The binder, an antibody Fv, covers a face of the Bacteroidota toxin YoeB built mainly from strands and loops, where arginines border a hydrophobic patch.

Target sequence: MAKTIRWTTRSILDRTDIYKYWLNRNRSNAYSEKLEELFEKSAELISNYPHIGLQTNYRNVFSKVVKDYKIFYRVSSIEIQILRVWDTRQRPESMKLSR

Starting design: VH: EVQLVESGGGLVQPGGSLRLSCAASGFTFSDYYMNWVRQAPGKGLEWVGEITNKSNRYTTHYAESVKGRFTISRDDSKNSLYLQMNSLKTEDTAVYYCARETDIIVPSGYTVFVLDPWGQGTTVTVSS VL: DIVMTQTPLSLSVTPGQPASISCKSSQSLQLFFEFEDLNWVLQKPGQSPQRLIYEASNRFSGVPDRFSGSGSGTDFTLKISRVEAEDVGVYYCMQNLVLPTFGQGTKLEIK

Computed backbone of the complex, before any changes:
């Protein structure tokens, strides 16, 4: 069964910052709205297939690419917690991805 | 009341095998990740390994000191966690605890994993 | 592996006096700069370990408010404002950010 998705406060702020960035850059909300739709669809996919992402060295933390971003999420016994929406050109400090 | 009760400890020779059990009650066992932690005589705590739940494919992880020799398994229909110990060494002598991995949402909105509760422990002695 | 180093390893305290235990990790315990995956566990004499503090500073339900945790990154501290007889035991710090590891333990005794 699909696990419940919970977006952390920080991951919501990440989405807001990304939205504002593209709105200002493009002088239009079109791409920002597209990204929001893709983030929500990716969360839904993760809910149904928690192991679709790449495993990191952090306990039960995975990443999934969405356009120029990675969604980092943690799979707990009761939920899936979306931790960050991260620019792919930046590597989180101390994190390693498994192959 | 949430309870974990370990059993199966005993005296075994180096190179031998032993299987520990942990009986769980008072919670929905199948939902939770489970851990083994050990404590050598007069020493501190050492994490041994974990097993996830069915939705996470029952994946296991082990401390390097036991990898390849120990196997964690579970039977959700019996609310039971197991530790199969093979190729035992004298340094494996310890009290072995099972512990439930419990999720706590912290004020920042993150979920942290803590070990709560712990069982009473079962003693394994490896000596010739 | 993340090495957890506690000091002191043994502490003898007069009842009613404060106690302080340090825990240092070999690398940062911050995940995405947002929280500290540092726990404190108490093992009373003859008992199994029990939870005390999670995320460096949050007390579990039922833990007296004389216990407080602090610190960030690699340096953490557990303080007991006024030690009571029931506080005797061995205190462990623990990280659960990667494969879990414990400090060596700090034995608290009453003088």
């Amino acid at each position: 069964m699909a696990k419940t998705i919970r977006w952390t406060t920080r991951s919501i702020l990440d989405r807001t910052d990304i939205y504002k960035y593209w709105l200002n850059r493009n002088r239009s909300n079109a791409y920002s709205e597209k990204l929001e739709e893709l983030f929500e669809k990716s969360a839904e996919l993760i809910s149904n297939y928690p192991h679709i992402g790449l495993q990191t060295n952090y306990r039960n933390v995975f990443s999934k690419v969405v356009k120029d971003y990675k969604i980092f999420y943690r799979v707990s016994s009761i939920e899936i917690q979306i931790l960050r929406v991260w620019d792919t050109r930046q590597r989180p400090e101390s994190m390693k991805l498994s192959r | 009341e949430v309870q974990l009760v370990e059993s199966g400890g005993g005296l075994v020779q180096p190179g031998g095998s032993l299987r520990l059990s942990c009986a769980a009650s008072g919670f929905t066992f199948s939902d939770y990740y489970m851990n083994w932690v050990r404590q050598a005589p007069g020493k501190g705590l050492e994490w041994v390994g974990e097993i996830t739940n069915k939705s996470n494919r029952y994946t296991t992880h082990y401390a390097e000191s036991v990898k390849g020799r120990f196997t964690i398994s579970r039977d959700d229909s019996k609310n039971s966690l197991y530790l199969q110990m093979n190729s035992l060494k004298t340094e494996d002598t310890a009290v072995y605890y099972c512990a439930r991995e419990t999720d706590i949402i912290v004020p920042s909105g993150y979920t942290v994993f803590v070990l709560d509760p712990w069982g009473q422990g079962t003693t394994v002695t490896v000596s010739s | 592996d993340i090495v957890m180093t506690q000091t002191p390893l043994s502490l003898s305290v007069t009842p009613g006096q404060p106690a302080s235990i340090s825990c240092k990790s070999s690398q940062s315990l911050q995940l995405f700069f947002e929280f500290e995956d540092l726990n404190w566990v108490l093992q009373k004499p003859g008992q199994s370990p029990q939870r005390l503090i999670y995320e460096a500073s949050n007390r579990f339900s039922g833990v007296p408010d004389r216990f407080s945790g602090s610190g960030s990154g690699t340096d953490f501290t557990l303080k007991i404002s006024r030690v009571e007889a029931e506080d005797v035991g061995v205190y462990y710090c623990m990280q659960n950010l990667v494969l879990p590891t414990f400090g060596q333990g700090t034995k608290l005794e009453i003088k």

Binder residues are marked HC (heavy chain) or LC (light chain) and numbered sequentially along each chain; unmarked residues belong to YoeB. Every structure and binding effect described here is computed, not measured. Each variant is built on, and compared with, the best design so far, called the template.

## Variant 1

HC S55L+Y110T+F113Y is a far poorer predicted binder. In the template, HC S55 hydrogen-bonds to K3, HC Y110 rests on T8 and L83, and HC F113 meets N60, R74 and S76. The variant cannot be placed reliably, and no single substitution can be blamed.

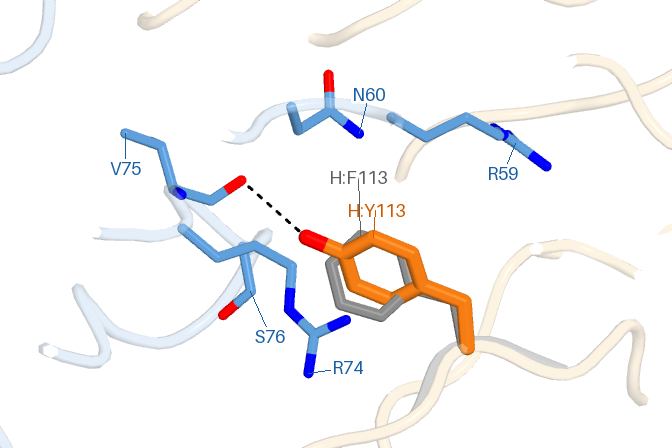
HC F113Y near N60, R74 and S76, with the old side chain gray, the new orange and target residues blue. These views use one predicted model apiece and draw its polar contacts as dashes; the description keeps to bonds found in a majority of the models.

## Variant 2

LC F32G+L97D underperforms severely in silico. LC F32 normally lies against F72, L83, R84, P92 and M95, and LC L97 against Y58. No dependable pose emerges, plausibly because both hydrophobic side chains are gone.

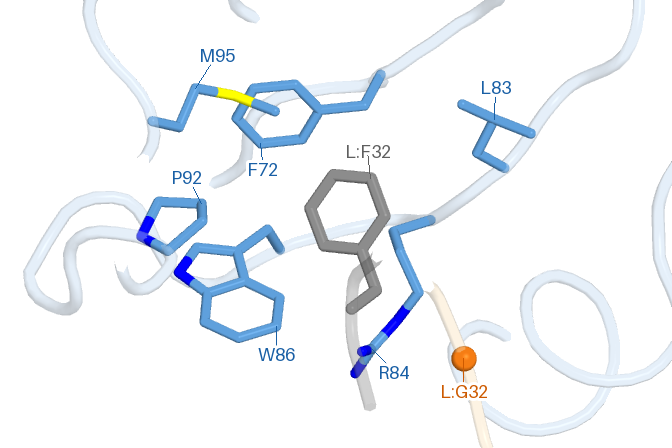
LC F32G, overlaid on the template's pose, near F72, L83 and M95.

## Variant 3

HC N53Q with LC D37E+N96D outperforms the template in silico and replaces it. HC Q53 reaches the S77 backbone with a hydrogen bond, and LC E37 forms a salt bridge with R74, where the shorter side chains made little contact. LC D96 loses the asparagine's hydrogen bond to R59. Added reach may outweigh that loss, though the contributions are inseparable.

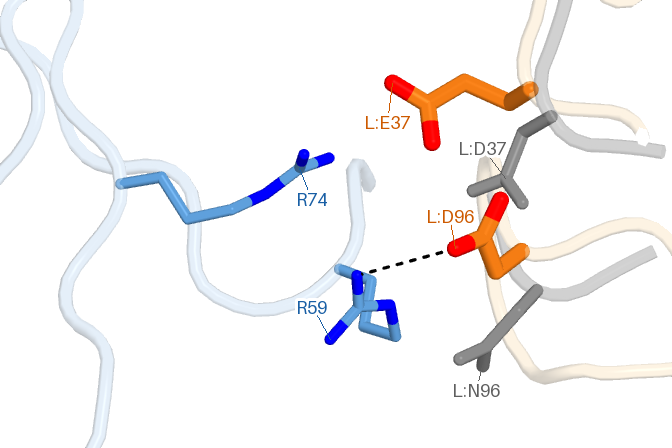
LC D37E+N96D beside R59 and R74.

## Variant 4

HC D31Y+Y33G with LC L31N is predicted to be highly damaging. HC D31 only grazes S77, but HC Y33 engages V75, S76 and S77, and LC L31 leans on Y58. Losing that packing may explain why the variant finds no convincing placement.

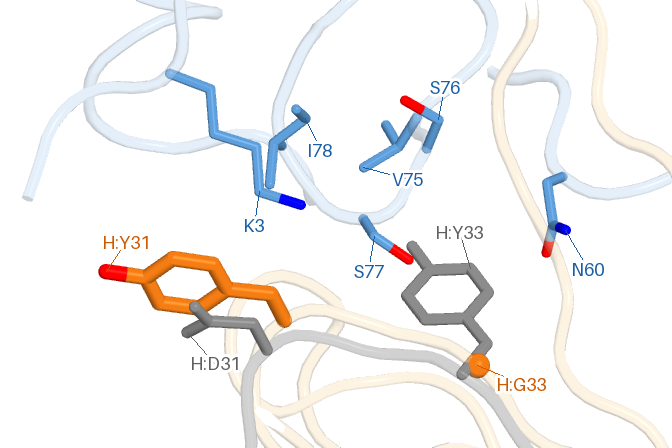
HC D31Y+Y33G, overlaid on the template's pose, near V75, S76 and S77.

## Variant 5

LC V98T is predicted to be tolerated, without displacing the template. Valine packs against Y58, whereas the similarly sized, more polar threonine merely brushes N57 and R59. This CDR-L3 contact appears dispensable.

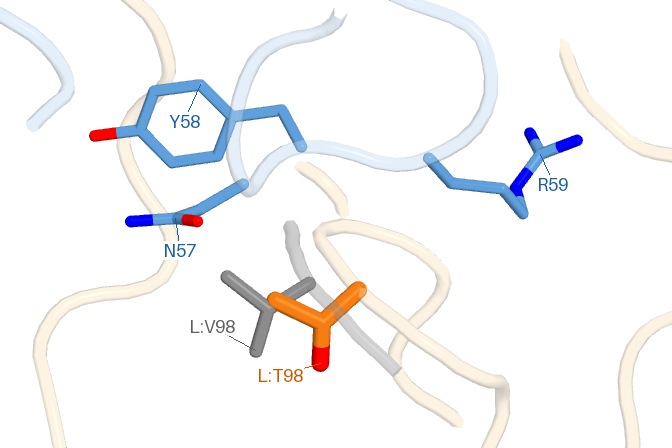
LC V98T beside N57, Y58 and R59.

## Variant 6

HC Y110F with LC E34Y+E37D greatly underperforms in silico. The substitutions remove the HC Y110 hydroxyl that bonds to R74, shorten the acid paired with that arginine, and remove another acid beside R10. Poorer complementarity to the arginines is plausible, but the pose is too uncertain to confirm it.

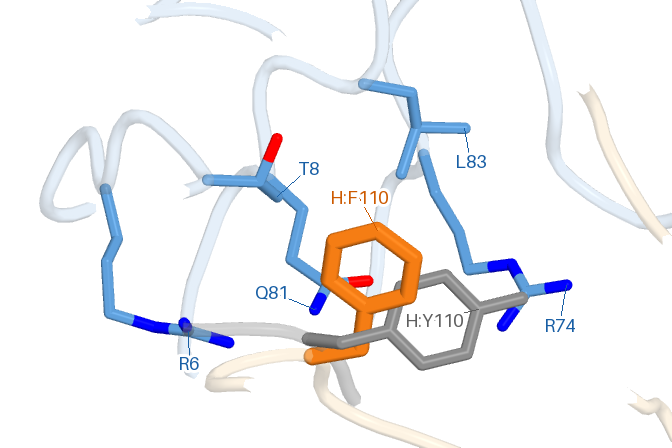
HC Y110F near R6, R74 and L83.

## Variant 7

HC D103T with LC E37D is a poorer predicted binder. HC T103 trades a hydrogen bond to the S77 backbone for packing on I78, while LC D37 still pairs with R74. Hydrogen bonds lost elsewhere, from HC S108 to T9 and HC Y110 to R74, may contribute.

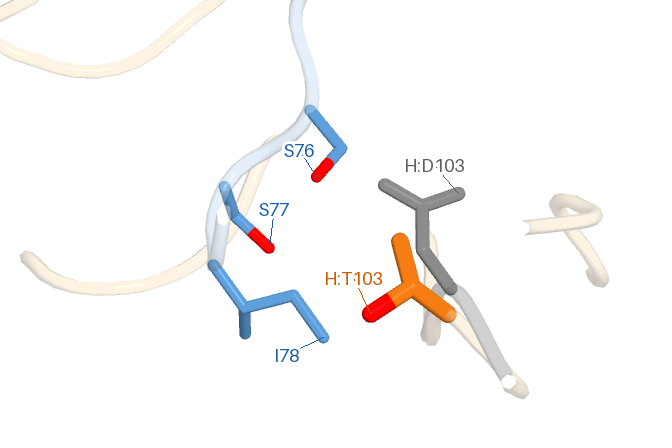
HC D103T beside S76, S77 and I78.

## Variant 8

HC N56D is predicted to be advantageous and is carried forward. The CDR-H2 asparagine hydrogen-bonds to K3; aspartate makes this a salt bridge and also bonds to and packs against H51. Adding charge with little change of shape apparently suits this lysine and histidine pair.

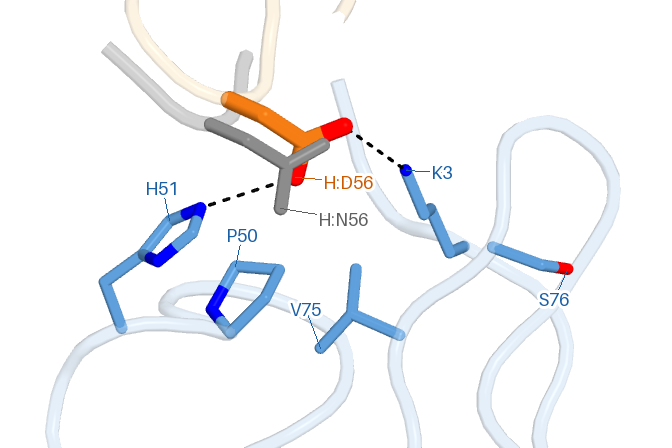
HC N56D beside K3 and H51.

## Variant 9

HC D103P+S108G, a better predicted binder, becomes the template. In CDR-H3, proline settles against I78, which the aspartate by now only skims, and glycine keeps the backbone bonds to T9. HC F113 gains packing on R74 and S76, although some bonding to Q81 disappears. The pair may favor a better-fitting loop shape, but neither is tested alone.

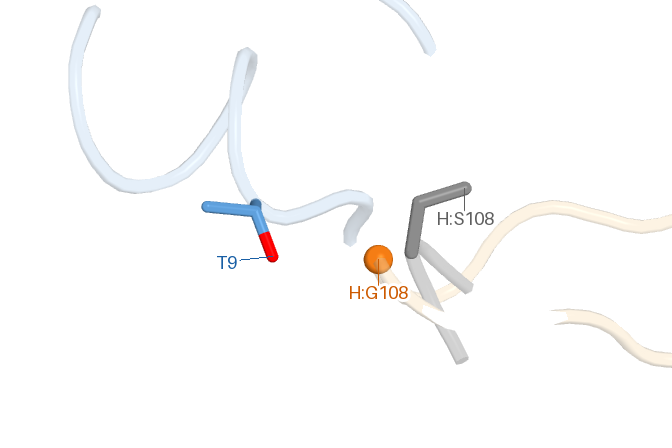
HC S108G beside T9.

## Variant 10

HC D56S underperforms in silico. Serine keeps a hydrogen bond to K3 but gives up the salt bridge and the H51 contacts, supporting the inference that these make aspartate useful.

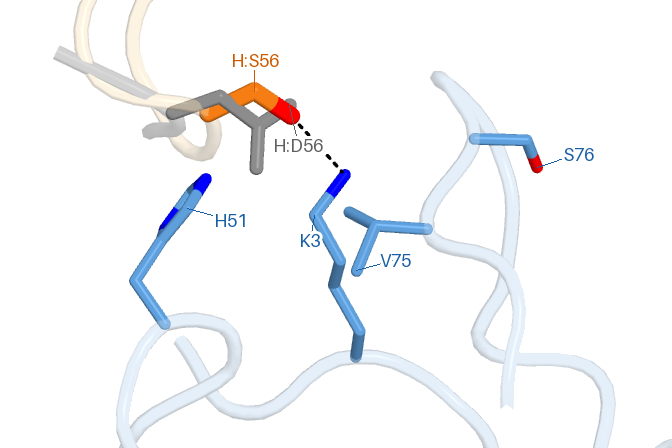
HC D56S near K3 and H51.

## Variant 11

HC D56R with LC F35Y is predicted to be roughly neutral, so the template stands. Arginine abandons K3, lying along H51, F62 and V75 and hydrogen-bonding to N60. LC Y35 keeps the ring's packing on T8 and L83 and adds hydrogen bonds to both. Either gain could offset the lost salt bridge.

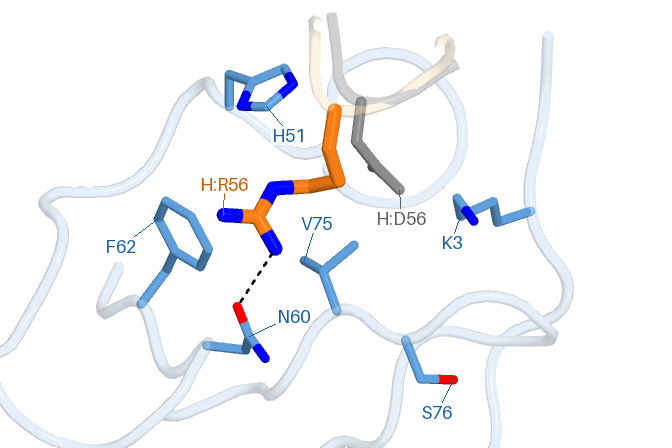
HC D56R among K3, H51, N60, F62 and V75.

## Variant 12

HC Y33F is predicted to be damaging. Both rings sit against S76 and S77, and the tyrosine hydroxyl has no steady target partner in this template, so the contacts leave the decline unexplained.

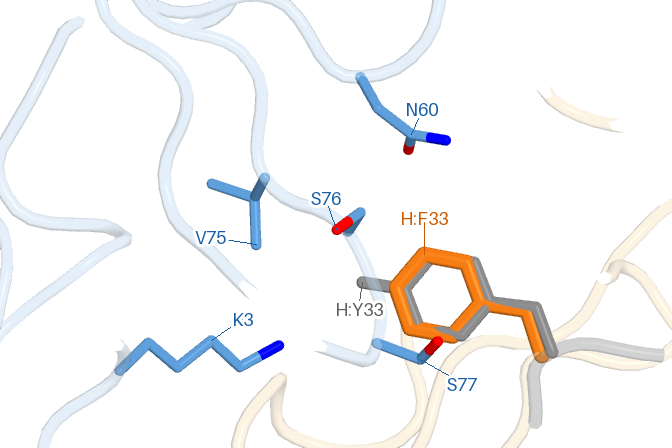
HC Y33F beside V75, S76 and S77.

## Variant 13

HC Y33F with LC F35V+V98T roughly matches the template in silico and is not adopted. HC F33 retains its packing, LC V35 loses hold of T8 and L83, and LC T98 only grazes Y58. Why the combination fares better than HC Y33F alone is unclear from these contacts.

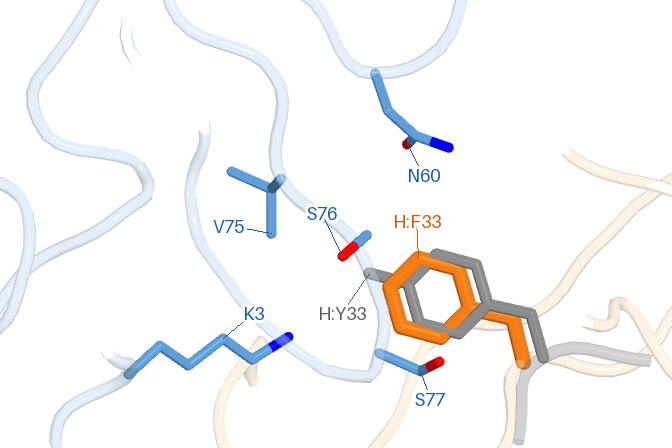
HC Y33F near N60, S76 and S77.

## Variant 14

HC G109H+T111H with LC L31V is a much poorer predicted binder. Both heavy-chain positions lose their hydrogen bonds to R6, although HC H111 still engages E79 and Q81. LC V31 lacks the leucine's contact with Y58. Bulky histidines may distort CDR-H3, which also loses its backbone pairing with T9.

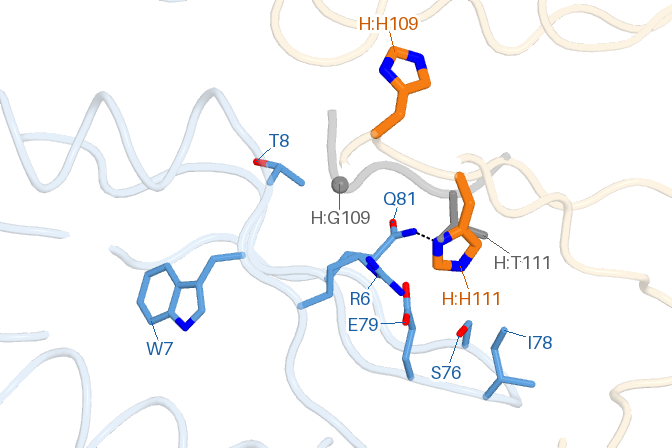
HC G109H+T111H near R6, E79 and Q81.

## Variant 15

HC Y33F+Q53N underperforms by a wide margin in silico. The ring still meets S76 and S77, but the shorter HC N53 loses glutamine's hydrogen bond and packing at S77. The decline exceeds that of HC Y33F alone, suggesting that glutamine's reach matters.

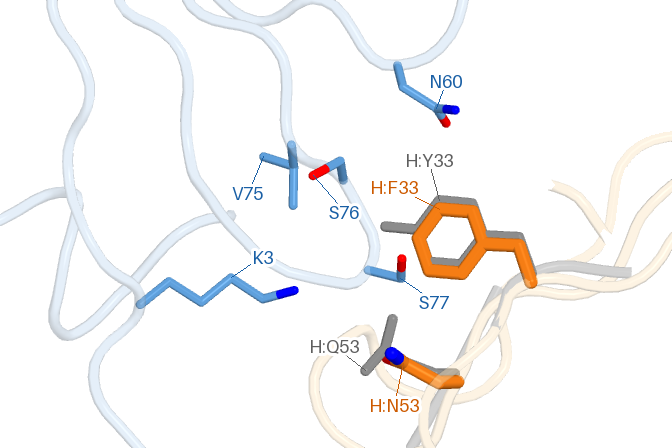
HC Y33F+Q53N beside S76 and S77.

## Variant 16

HC T111Q is a poorer predicted binder. Glutamine preserves the Q81 contacts but hydrogen-bonds to S76 instead of R6 and E79, and HC F113 shifts from R74 and S76 to R59. Threonine's compact hydroxyl seems better placed between the two charged residues.

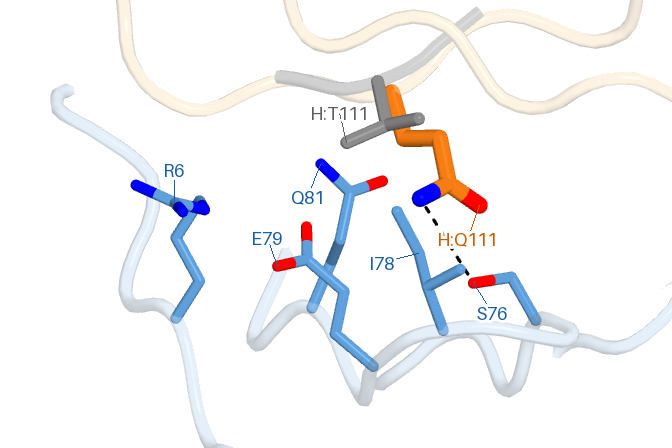
HC T111Q among R6, S76, E79 and Q81.

## Variant 17

LC F32Y+E34T is predicted to be severely damaging. LC Y32 stays on the hydrophobic patch but loses V61, P92 and the backbone bond to R84, while LC T34 forfeits the salt bridge to R10. The added hydroxyl, the missing charge or both could be responsible.

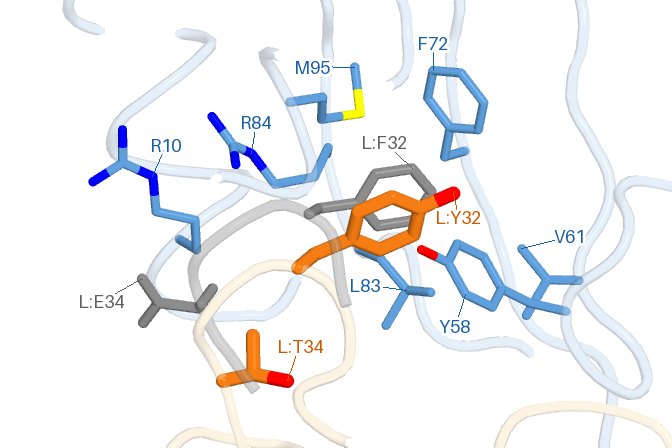
LC F32Y+E34T near R10, V61, F72 and R84.

## What YoeB asks of a binder

The best design overall: VH: EVQLVESGGGLVQPGGSLRLSCAASGFTFSDYYMNWVRQAPGKGLEWVGEITQKSDRYTTHYAESVKGRFTISRDDSKNSLYLQMNSLKTEDTAVYYCARETPIIVPGGYTVFVLDPWGQGTTVTVSS VL: DIVMTQTPLSLSVTPGQPASISCKSSQSLQLFFEFEELNWVLQKPGQSPQRLIYEASNRFSGVPDRFSGSGSGTDFTLKISRVEAEDVGVYYCMQDLVLPTFGQGTKLEIK

It carries HC N53Q+N56D+D103P+S108G and LC D37E+N96D. It is a far better predicted binder than the starting design, with moderate confidence in the modelled interface.

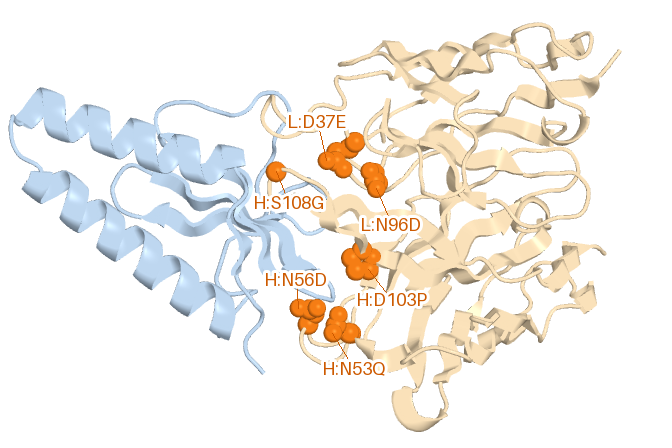
The final complex, with YoeB pale blue, the binder pale orange and side chains that differ from the start as orange spheres.

The predictions favor hydrophobic light-chain contacts: LC F32 on the patch around F72, L83 and M95, and LC L31 and LC L97 against Y58. Around them, acids meet basic residues, with HC D56 at K3, LC E34 at R10, and the untested HC E50 and HC E101 at R59. LC E37 and LC D96 belong to a favorable combination, but neither keeps a steady contact in the final model.

Near S77, the predictions prefer the tyrosine of HC Y33 and the long amide of HC Q53. In CDR-H3 they favor HC P103 against I78, small HC G108 and HC G109 offering backbone bonds to T9 and R6, aromatic HC Y110 spanning R74 and L83, and compact HC T111 linking R6 and E79.

Single substitutions argue against HC D56S, HC T111Q and HC Y33F, though the last is tolerated in one combination. Grouped substitutions warn, less specifically, against removing interface rings from HC Y33, HC Y110 or LC F32, crowding CDR-H3, or neutralizing LC E34. LC V98 and, more tentatively, LC F35 leave room for change.